Engineer: The target is a stress-response A/B barrel domain-containing protein from Bacillales: MIQRTVLVKFAETTTEEQLQEVVTRFKALESHLKGIVDLQAGLNFAEKSKEYQVVLMVRFENRAALDAYVENAEHQAVAAYIRENGRVDSIGVDIEI

The starting nanobody is: QWQLVESGGGLVQAGGSLRLSCTASGFTFSDYDFGWYRQTAGNEREWVAFIISTGKTYYADSVKGRFTISRDNAKNTVYLQMNSLKPEDTAVYYCAALPVPTFDDSPYWGQGTPVTVSS

Predicted structure:
């Protein structure tokens, strides 16, 4: 299985409502994709890292599921929303489990 | 092999202006969002300005109204026009590239260009 974790930093002008919309849209992906074992998203409340306001986490059955997720149109629509609403940095990590 | 090269840094008096450039190679330039970050000694890197591939721009509150980010896709270059410079703008300035259409990659970084604003 593959676990992907992403931290996203948004510009100061991005509202809490917009941040919650990112979380909502990411969670909605689960119903549109095969091969997702688990999917979580939320707002970061850790003091030393809360400049990265949104955390997105997804576990895939295998590499083929990860590759299909990356190319999926609904995933790319969420990426477009994130970019259009003030993404200024991100950190992505993948681990095999 | 990708490369980001910053230029245009230097020494300037308070109230002055500088224009930083960041030239990208080994990228399809229109497939990237670009930003400027700065770092002072002993501190974490601070976001300054960001421009997405469609031309929409974002600024940190500390530079809003004084700095302008722009991109020239024909020259594969991102600019930071810095006006009304203050001593607190003194830092090493870094260019960063973030791939599109994804949101989940870490940035590619340039080498940095130092800026010193004297009082």
């Amino acid at each position: 299985m593959i676990q992907r974790t992403v931290l996203v930093k948004f510009a100061e002008t991005t509202t809490e409502e917009q941040l919650q919309e990112v979380v909502t849209r990411f969670k909605a992906l689960e119903s549109h994709l095969k091969g997702i074992v688990d999917l979580q998203a939320g707002l970061n409340f850790a003091e030393k890292s809360k400049e990265y306001q949104v955390v997105l986490m997804v576990r895939f059955e295998n590499r083929a599921a990860l590759d299909a997720y990356v190319e999926n149109a609904e995933h790319q629509a969420v990426a477009a929303y994130i970019r259009e609403n003030g993404r200024v940095d991100s950190i992505g990590v993948d681990i095999e489990i | 092999q990708w490369q980001l090269v910053e230029s245009g840094g230097g020494l300037v008096q308070a109230g002055g202006s500088l224009r930083l450039s960041c030239t990208a190679s080994g990228f399809t330039f229109s497939d990237y969002d670009f930003g400027w970050y700065r770092q002072t000694a002993g501190n974490e890197r601070e976001w300054v300005a960001f421009i997405i591939s469609t031309g929409k721009t974002y600024y940190a509150d500390s530079v809003k109204g004084r700095f302008t980010i722009s991109r020239d896709n024909a020259k594969n270059t991102v600019y930071l026009q810095m006006n009304s410079l203050k001593p607190e703008d003194t830092a090493v300035y870094y260019c960063a590239a973030l791939p599109v259409p994804t949101f989940d990659d870490s940035p590619y970084w340039g080498q940095g260009t130092p800026v010193t604003v004297s009082s």

Where does it sit?

Analyst: Mainly along the target's helix ending at Asn85, the following loop, and the strand from Val88 onward. Numbering is sequential along each chain. Every structure and outcome here is computed, and nothing is measured.

Engineer: Does changing phenylalanine 50 to isoleucine and proline 101 to valine reduce binding?

Analyst: No, predicted binding increases. In CDR2, Ile50 keeps the contact with target Val88. In CDR3, Val101 only grazes the target, while the backbone hydrogen bond to target Arg87 passes from binder Thr102 to Pro99. Neither edit can take sole credit. Both enter the parent sequence, the best design so far.

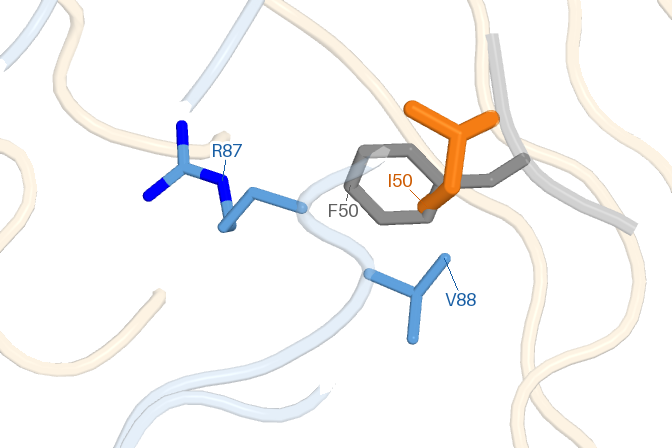
Phenylalanine 50 to isoleucine beside target Arg87 and Val88, with the old side chain gray, the new orange and the target blue. In every panel, a dashed line is a polar contact in that particular model; only those that persist from model to model count as bonds in the text.

Engineer: Rate lysine 56 to asparagine.

Analyst: Very harmful, most likely. Lys56 in CDR2 hydrogen-bonds to the backbone of target Glu84, and the variant has no reliable placement. Asparagine may be too short to reach.

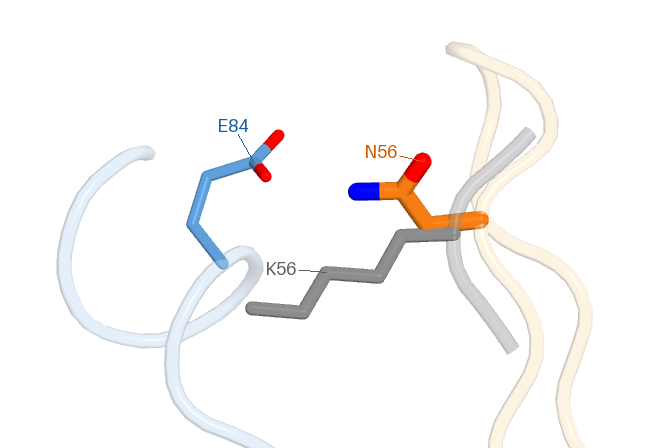
Lysine 56 to asparagine near target Glu84.

Engineer: Does aspartate 104 to threonine reduce affinity?

Analyst: No, predicted affinity rises, and the edit is kept. This CDR3 residue gives up its salt bridge to target Arg4 and its contact with Val6, resting instead against Arg4 and Gly92. Binder Phe103 leaves target Leu56 and gains Arg83, Arg87 and Ser90, so better loop seating may outweigh the lost charge pair.

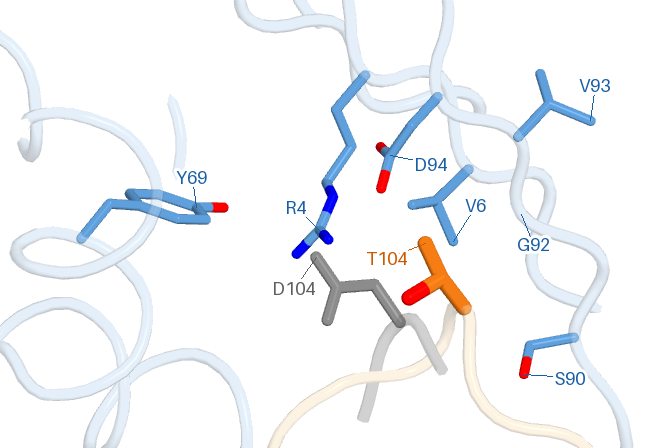
Aspartate 104 to threonine near target Arg4, Val6 and Gly92.

Engineer: Does valine 101 to glutamine weaken binding?

Analyst: No, modelled binding holds. Contact with target Gln76 gives way to a hydrogen bond with Glu71, and binder Thr102 gains one to target Arg4. The trade appears even, and valine stays.

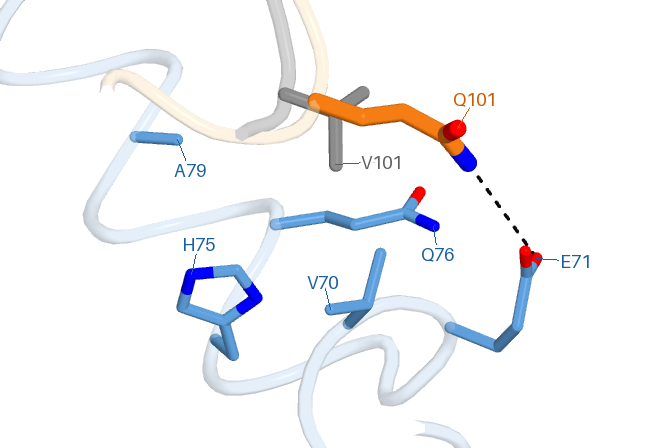
Valine 101 to glutamine near target Glu71 and Gln76.

Engineer: How does tyrosine 58 to serine rate?

Analyst: Very harmful, most likely. Tyr58 in CDR2 lies against target Ala11, Asn85 and Gly86 and hydrogen-bonds to the backbone of Glu84 and Gly86. Serine presumably cannot span that surface, and no dependable binding arrangement emerges.

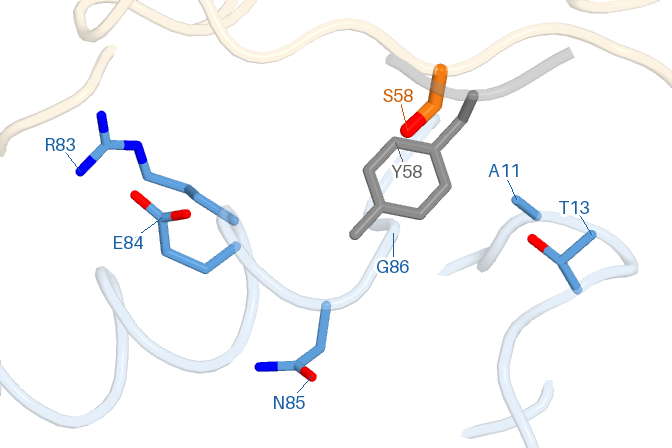
Tyrosine 58 to serine near target Ala11, Glu84 and Gly86.

Engineer: Do isoleucine 52 to glutamine and proline 99 to tyrosine lower affinity?

Analyst: Yes, predicted affinity falls sharply. In CDR2, residue 52 trades packing against target Glu84 for a hydrogen bond to the Arg83 backbone. In CDR3, Tyr99 keeps the backbone bond to target Arg87. Binder Tyr58 and Phe103 each lose some contacts, though either edit could be responsible.

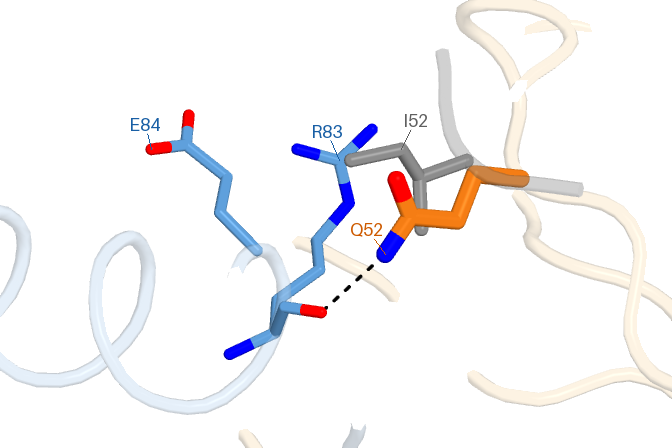
Isoleucine 52 to glutamine near target Arg83 and Glu84.

Engineer: Does tyrosine 58 to asparagine reduce binding?

Analyst: Yes, predicted binding drops. Asn58 hydrogen-bonds to target Thr13, and binder Lys56 gains a salt bridge to target Glu84. These apparently cannot replace the tyrosine's ring packing and backbone bonds.

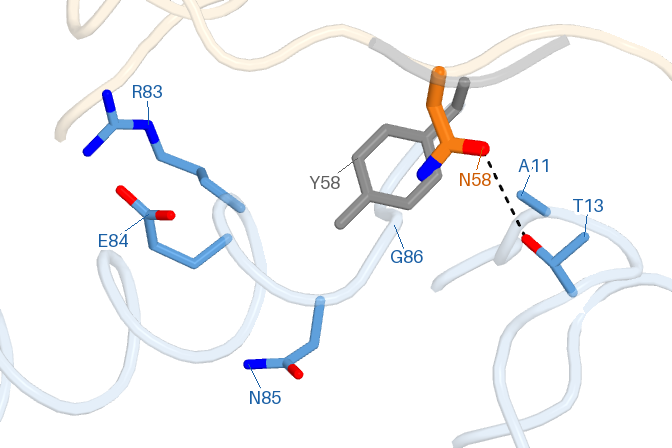
Tyrosine 58 to asparagine near target Thr13, Glu84 and Gly86.

Engineer: Rate lysine 56 to arginine with phenylalanine 103 to glutamate.

Analyst: Very harmful, most likely. Arg56 preserves the bond to the backbone of target Glu84. Glu103 hydrogen-bonds to target Tyr69 and His75 but loses the ring's packing, including against Ala79, Ile82 and Arg83. Burying a charge in this largely nonpolar pocket may be costly, although the edits aren't separated.

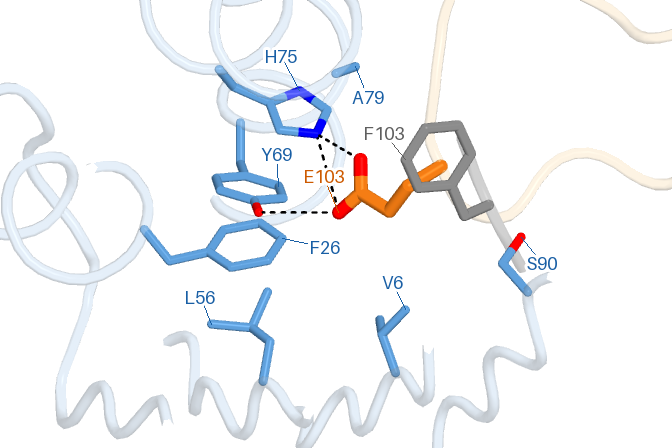
Phenylalanine 103 to glutamate near target Phe26, Tyr69 and His75.

Engineer: Does isoleucine 50 to glutamine reduce affinity?

Analyst: Yes, computed affinity decreases greatly. Glutamine hydrogen-bonds to the backbone of target Val88 instead of packing against that residue, and binder Tyr58, Asp61 and Leu98 lose contacts too. Val88 seems to prefer a nonpolar partner.

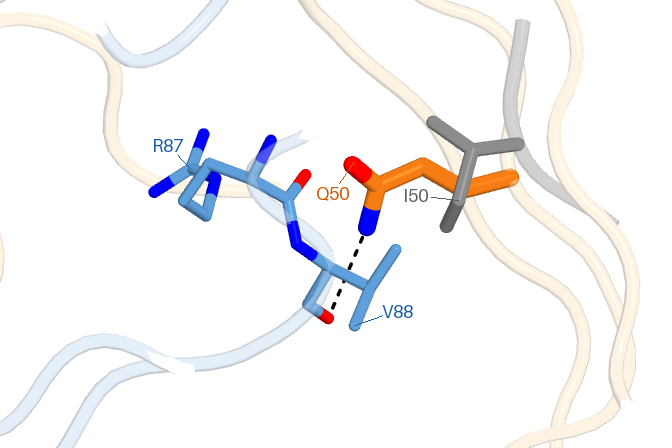
Isoleucine 50 to glutamine near target Arg87 and Val88.

Engineer: Do isoleucine 50 to methionine and phenylalanine 103 to glutamate weaken binding?

Analyst: Yes, predicted binding is far weaker. Met50 still touches target Val88, while Glu103 bonds to target His75 and again loses the ring's packing. Glutamate is the likelier cause, being common to both pairs, but it hasn't been tried alone.

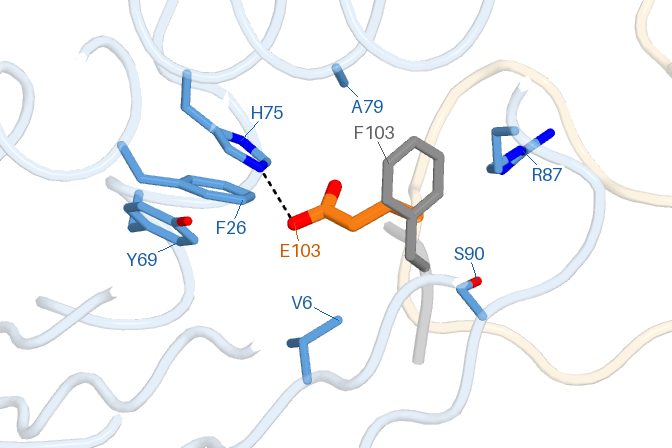
Phenylalanine 103 to glutamate near target His75, Ala79 and Ser90.

Engineer: Rate aspartate 33 to arginine with valine 100 to tryptophan.

Analyst: Very harmful, most likely. In the parent sequence, Asp33 in CDR1 forms salt bridges with target Arg83 and Arg87, and Val100 in CDR3 leans on Arg83. The variant cannot be placed with confidence. Charge repulsion, tryptophan's bulk or both could explain that.

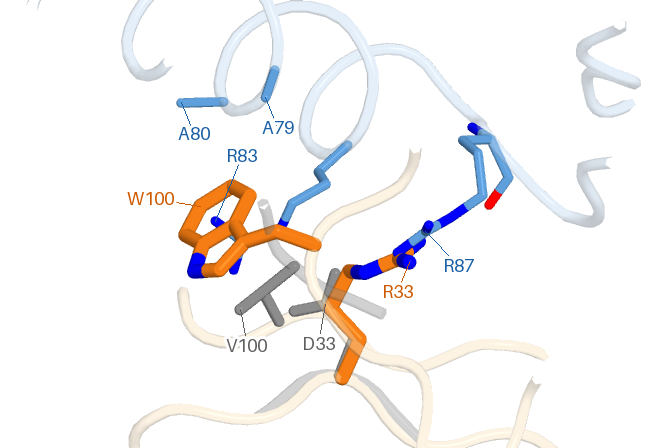
Aspartate 33 to arginine and valine 100 to tryptophan, laid onto the earlier design's pose near target Arg83 and Arg87.

Engineer: Does valine 100 to methionine lower affinity?

Analyst: No, predicted affinity increases, and methionine joins the parent sequence. It still lies against target Arg83 and adds a hydrogen bond to it from its own backbone. Binder Ser53 loses its bond to Arg83, and Phe103 its contact with target Arg87. The flexible, unbranched side chain may let the loop settle better.

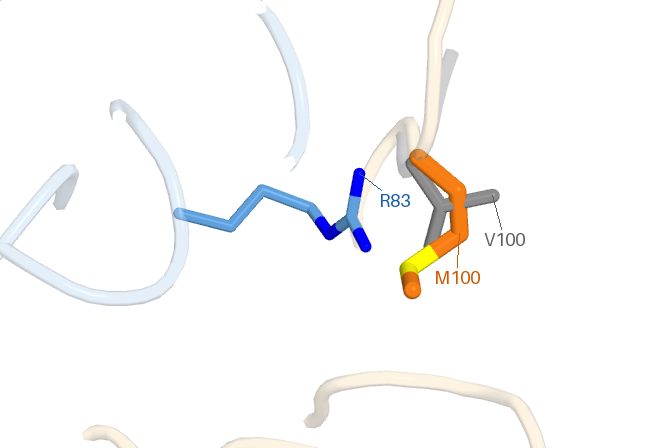
Valine 100 to methionine beside target Arg83.

Engineer: Do isoleucine 52 to glutamine and phenylalanine 103 to alanine reduce binding?

Analyst: Yes, modelled binding drops steeply. Gln52 again swaps packing against target Glu84 for a bond to the Arg83 backbone. Ala103 merely brushes the target, losing both the helix packing and the backbone bond to Ser90. An emptied pocket is a plausible cause, but Gln52 may contribute.

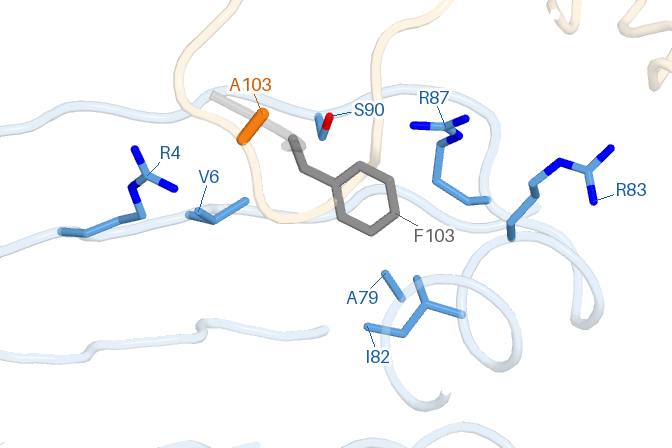
Phenylalanine 103 to alanine near target Ala79, Ile82 and Ser90.

Engineer: How does tyrosine 58 to aspartate rate?

Analyst: Very harmful, most likely, with no convincing placement on the target. Like serine and asparagine, aspartate lacks the ring that covers target Ala11, Asn85 and Gly86. Its charge may also repel target Glu84.

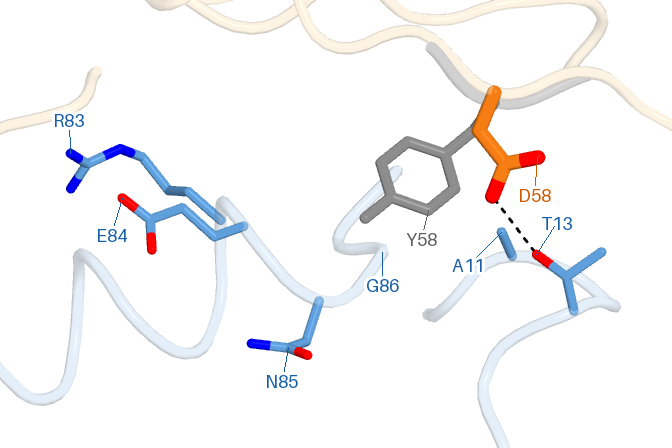
Tyrosine 58 to aspartate near target Ala11, Glu84 and Asn85.

Engineer: Does serine 106 to asparagine reduce affinity?

Analyst: No, predicted affinity seems steady. Neither residue makes a lasting target contact at this CDR3 position, and serine stays.

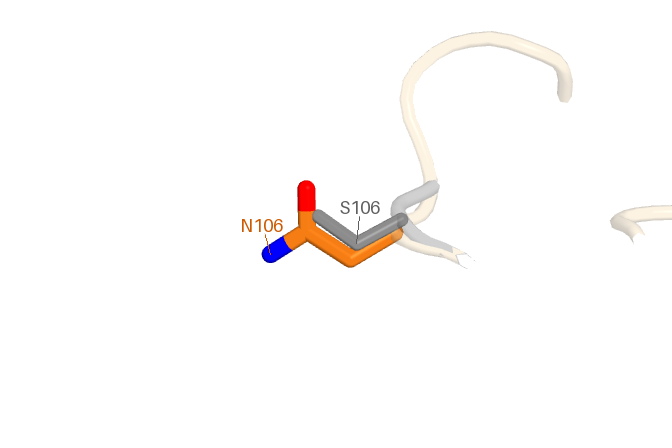
Serine 106 to asparagine, with no target residue close enough to draw.

Engineer: Does phenylalanine 103 to leucine weaken binding?

Analyst: Yes, it is predicted to. Leucine keeps the contact with target Ile82 and the backbone bond to Ser90 but loses Ala79 and Arg83. A new bond from binder Thr102 to target Arg4 doesn't compensate, suggesting that the ring's size and shape matter as well as its nonpolar character.

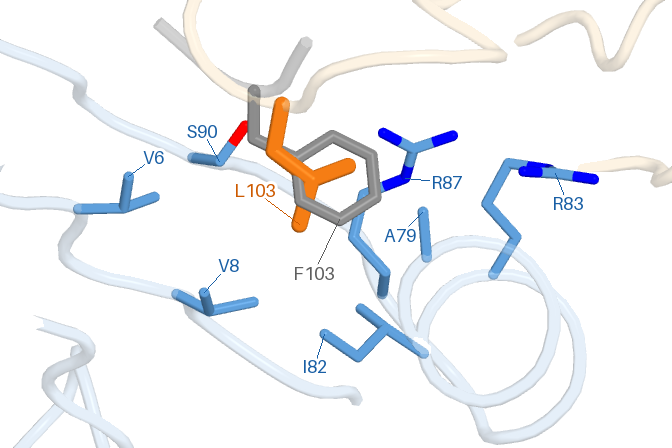
Phenylalanine 103 to leucine near target Ala79, Ile82 and Arg83.

Engineer: Rate tyrosine 59 to tryptophan.

Analyst: Neutral, most likely. Either ring at this CDR2 position only skims target Glu12, so the added bulk has little to engage. Tyrosine stays.

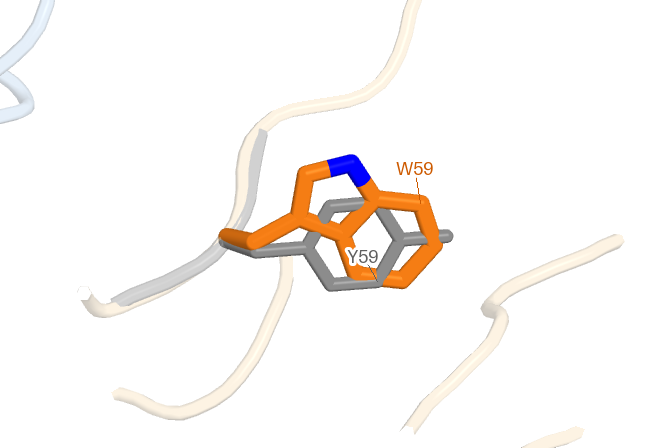
Tyrosine 59 to tryptophan, with no target residue close enough to draw.

Engineer: Which design is best overall?

Analyst: The one combining phenylalanine 50 to isoleucine, valine 100 to methionine, proline 101 to valine and aspartate 104 to threonine. It is predicted to bind far better than the start, with a confidently modelled interface: QWQLVESGGGLVQAGGSLRLSCTASGFTFSDYDFGWYRQTAGNEREWVAIIISTGKTYYADSVKGRFTISRDNAKNTVYLQMNSLKPEDTAVYYCAALPMVTFTDSPYWGQGTPVTVSS

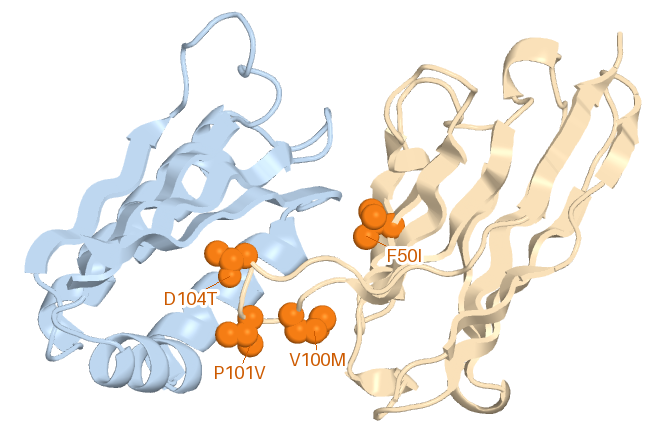
The final complex, with the target pale blue, the binder pale orange and the side chains that differ from the start as orange spheres.

Engineer: What does this target want from a binder?

Analyst: The predictions favor aromatic anchors on the binder: Tyr58 against the target's helix end and loop, and Phe103 against target Ala79, Ile82 and Arg83. They also favor nonpolar Ile50 on target Val88, flexible Met100 on target Arg83, uncharged Thr104 beside target Arg4, and a long hydrogen-bond donor such as Lys56 for the backbone of target Glu84. Acidic Asp33, facing the target's arginines, and nonpolar Ile52 look worth keeping, though their evidence comes from paired edits. Binder positions 59, 101 and 106 appear more tolerant.

They argue against small polar residues at 58, shortening 56, and shrinking or probably charging 103. Where an edit trades central packing for a new hydrogen bond, predicted binding repeatedly suffers.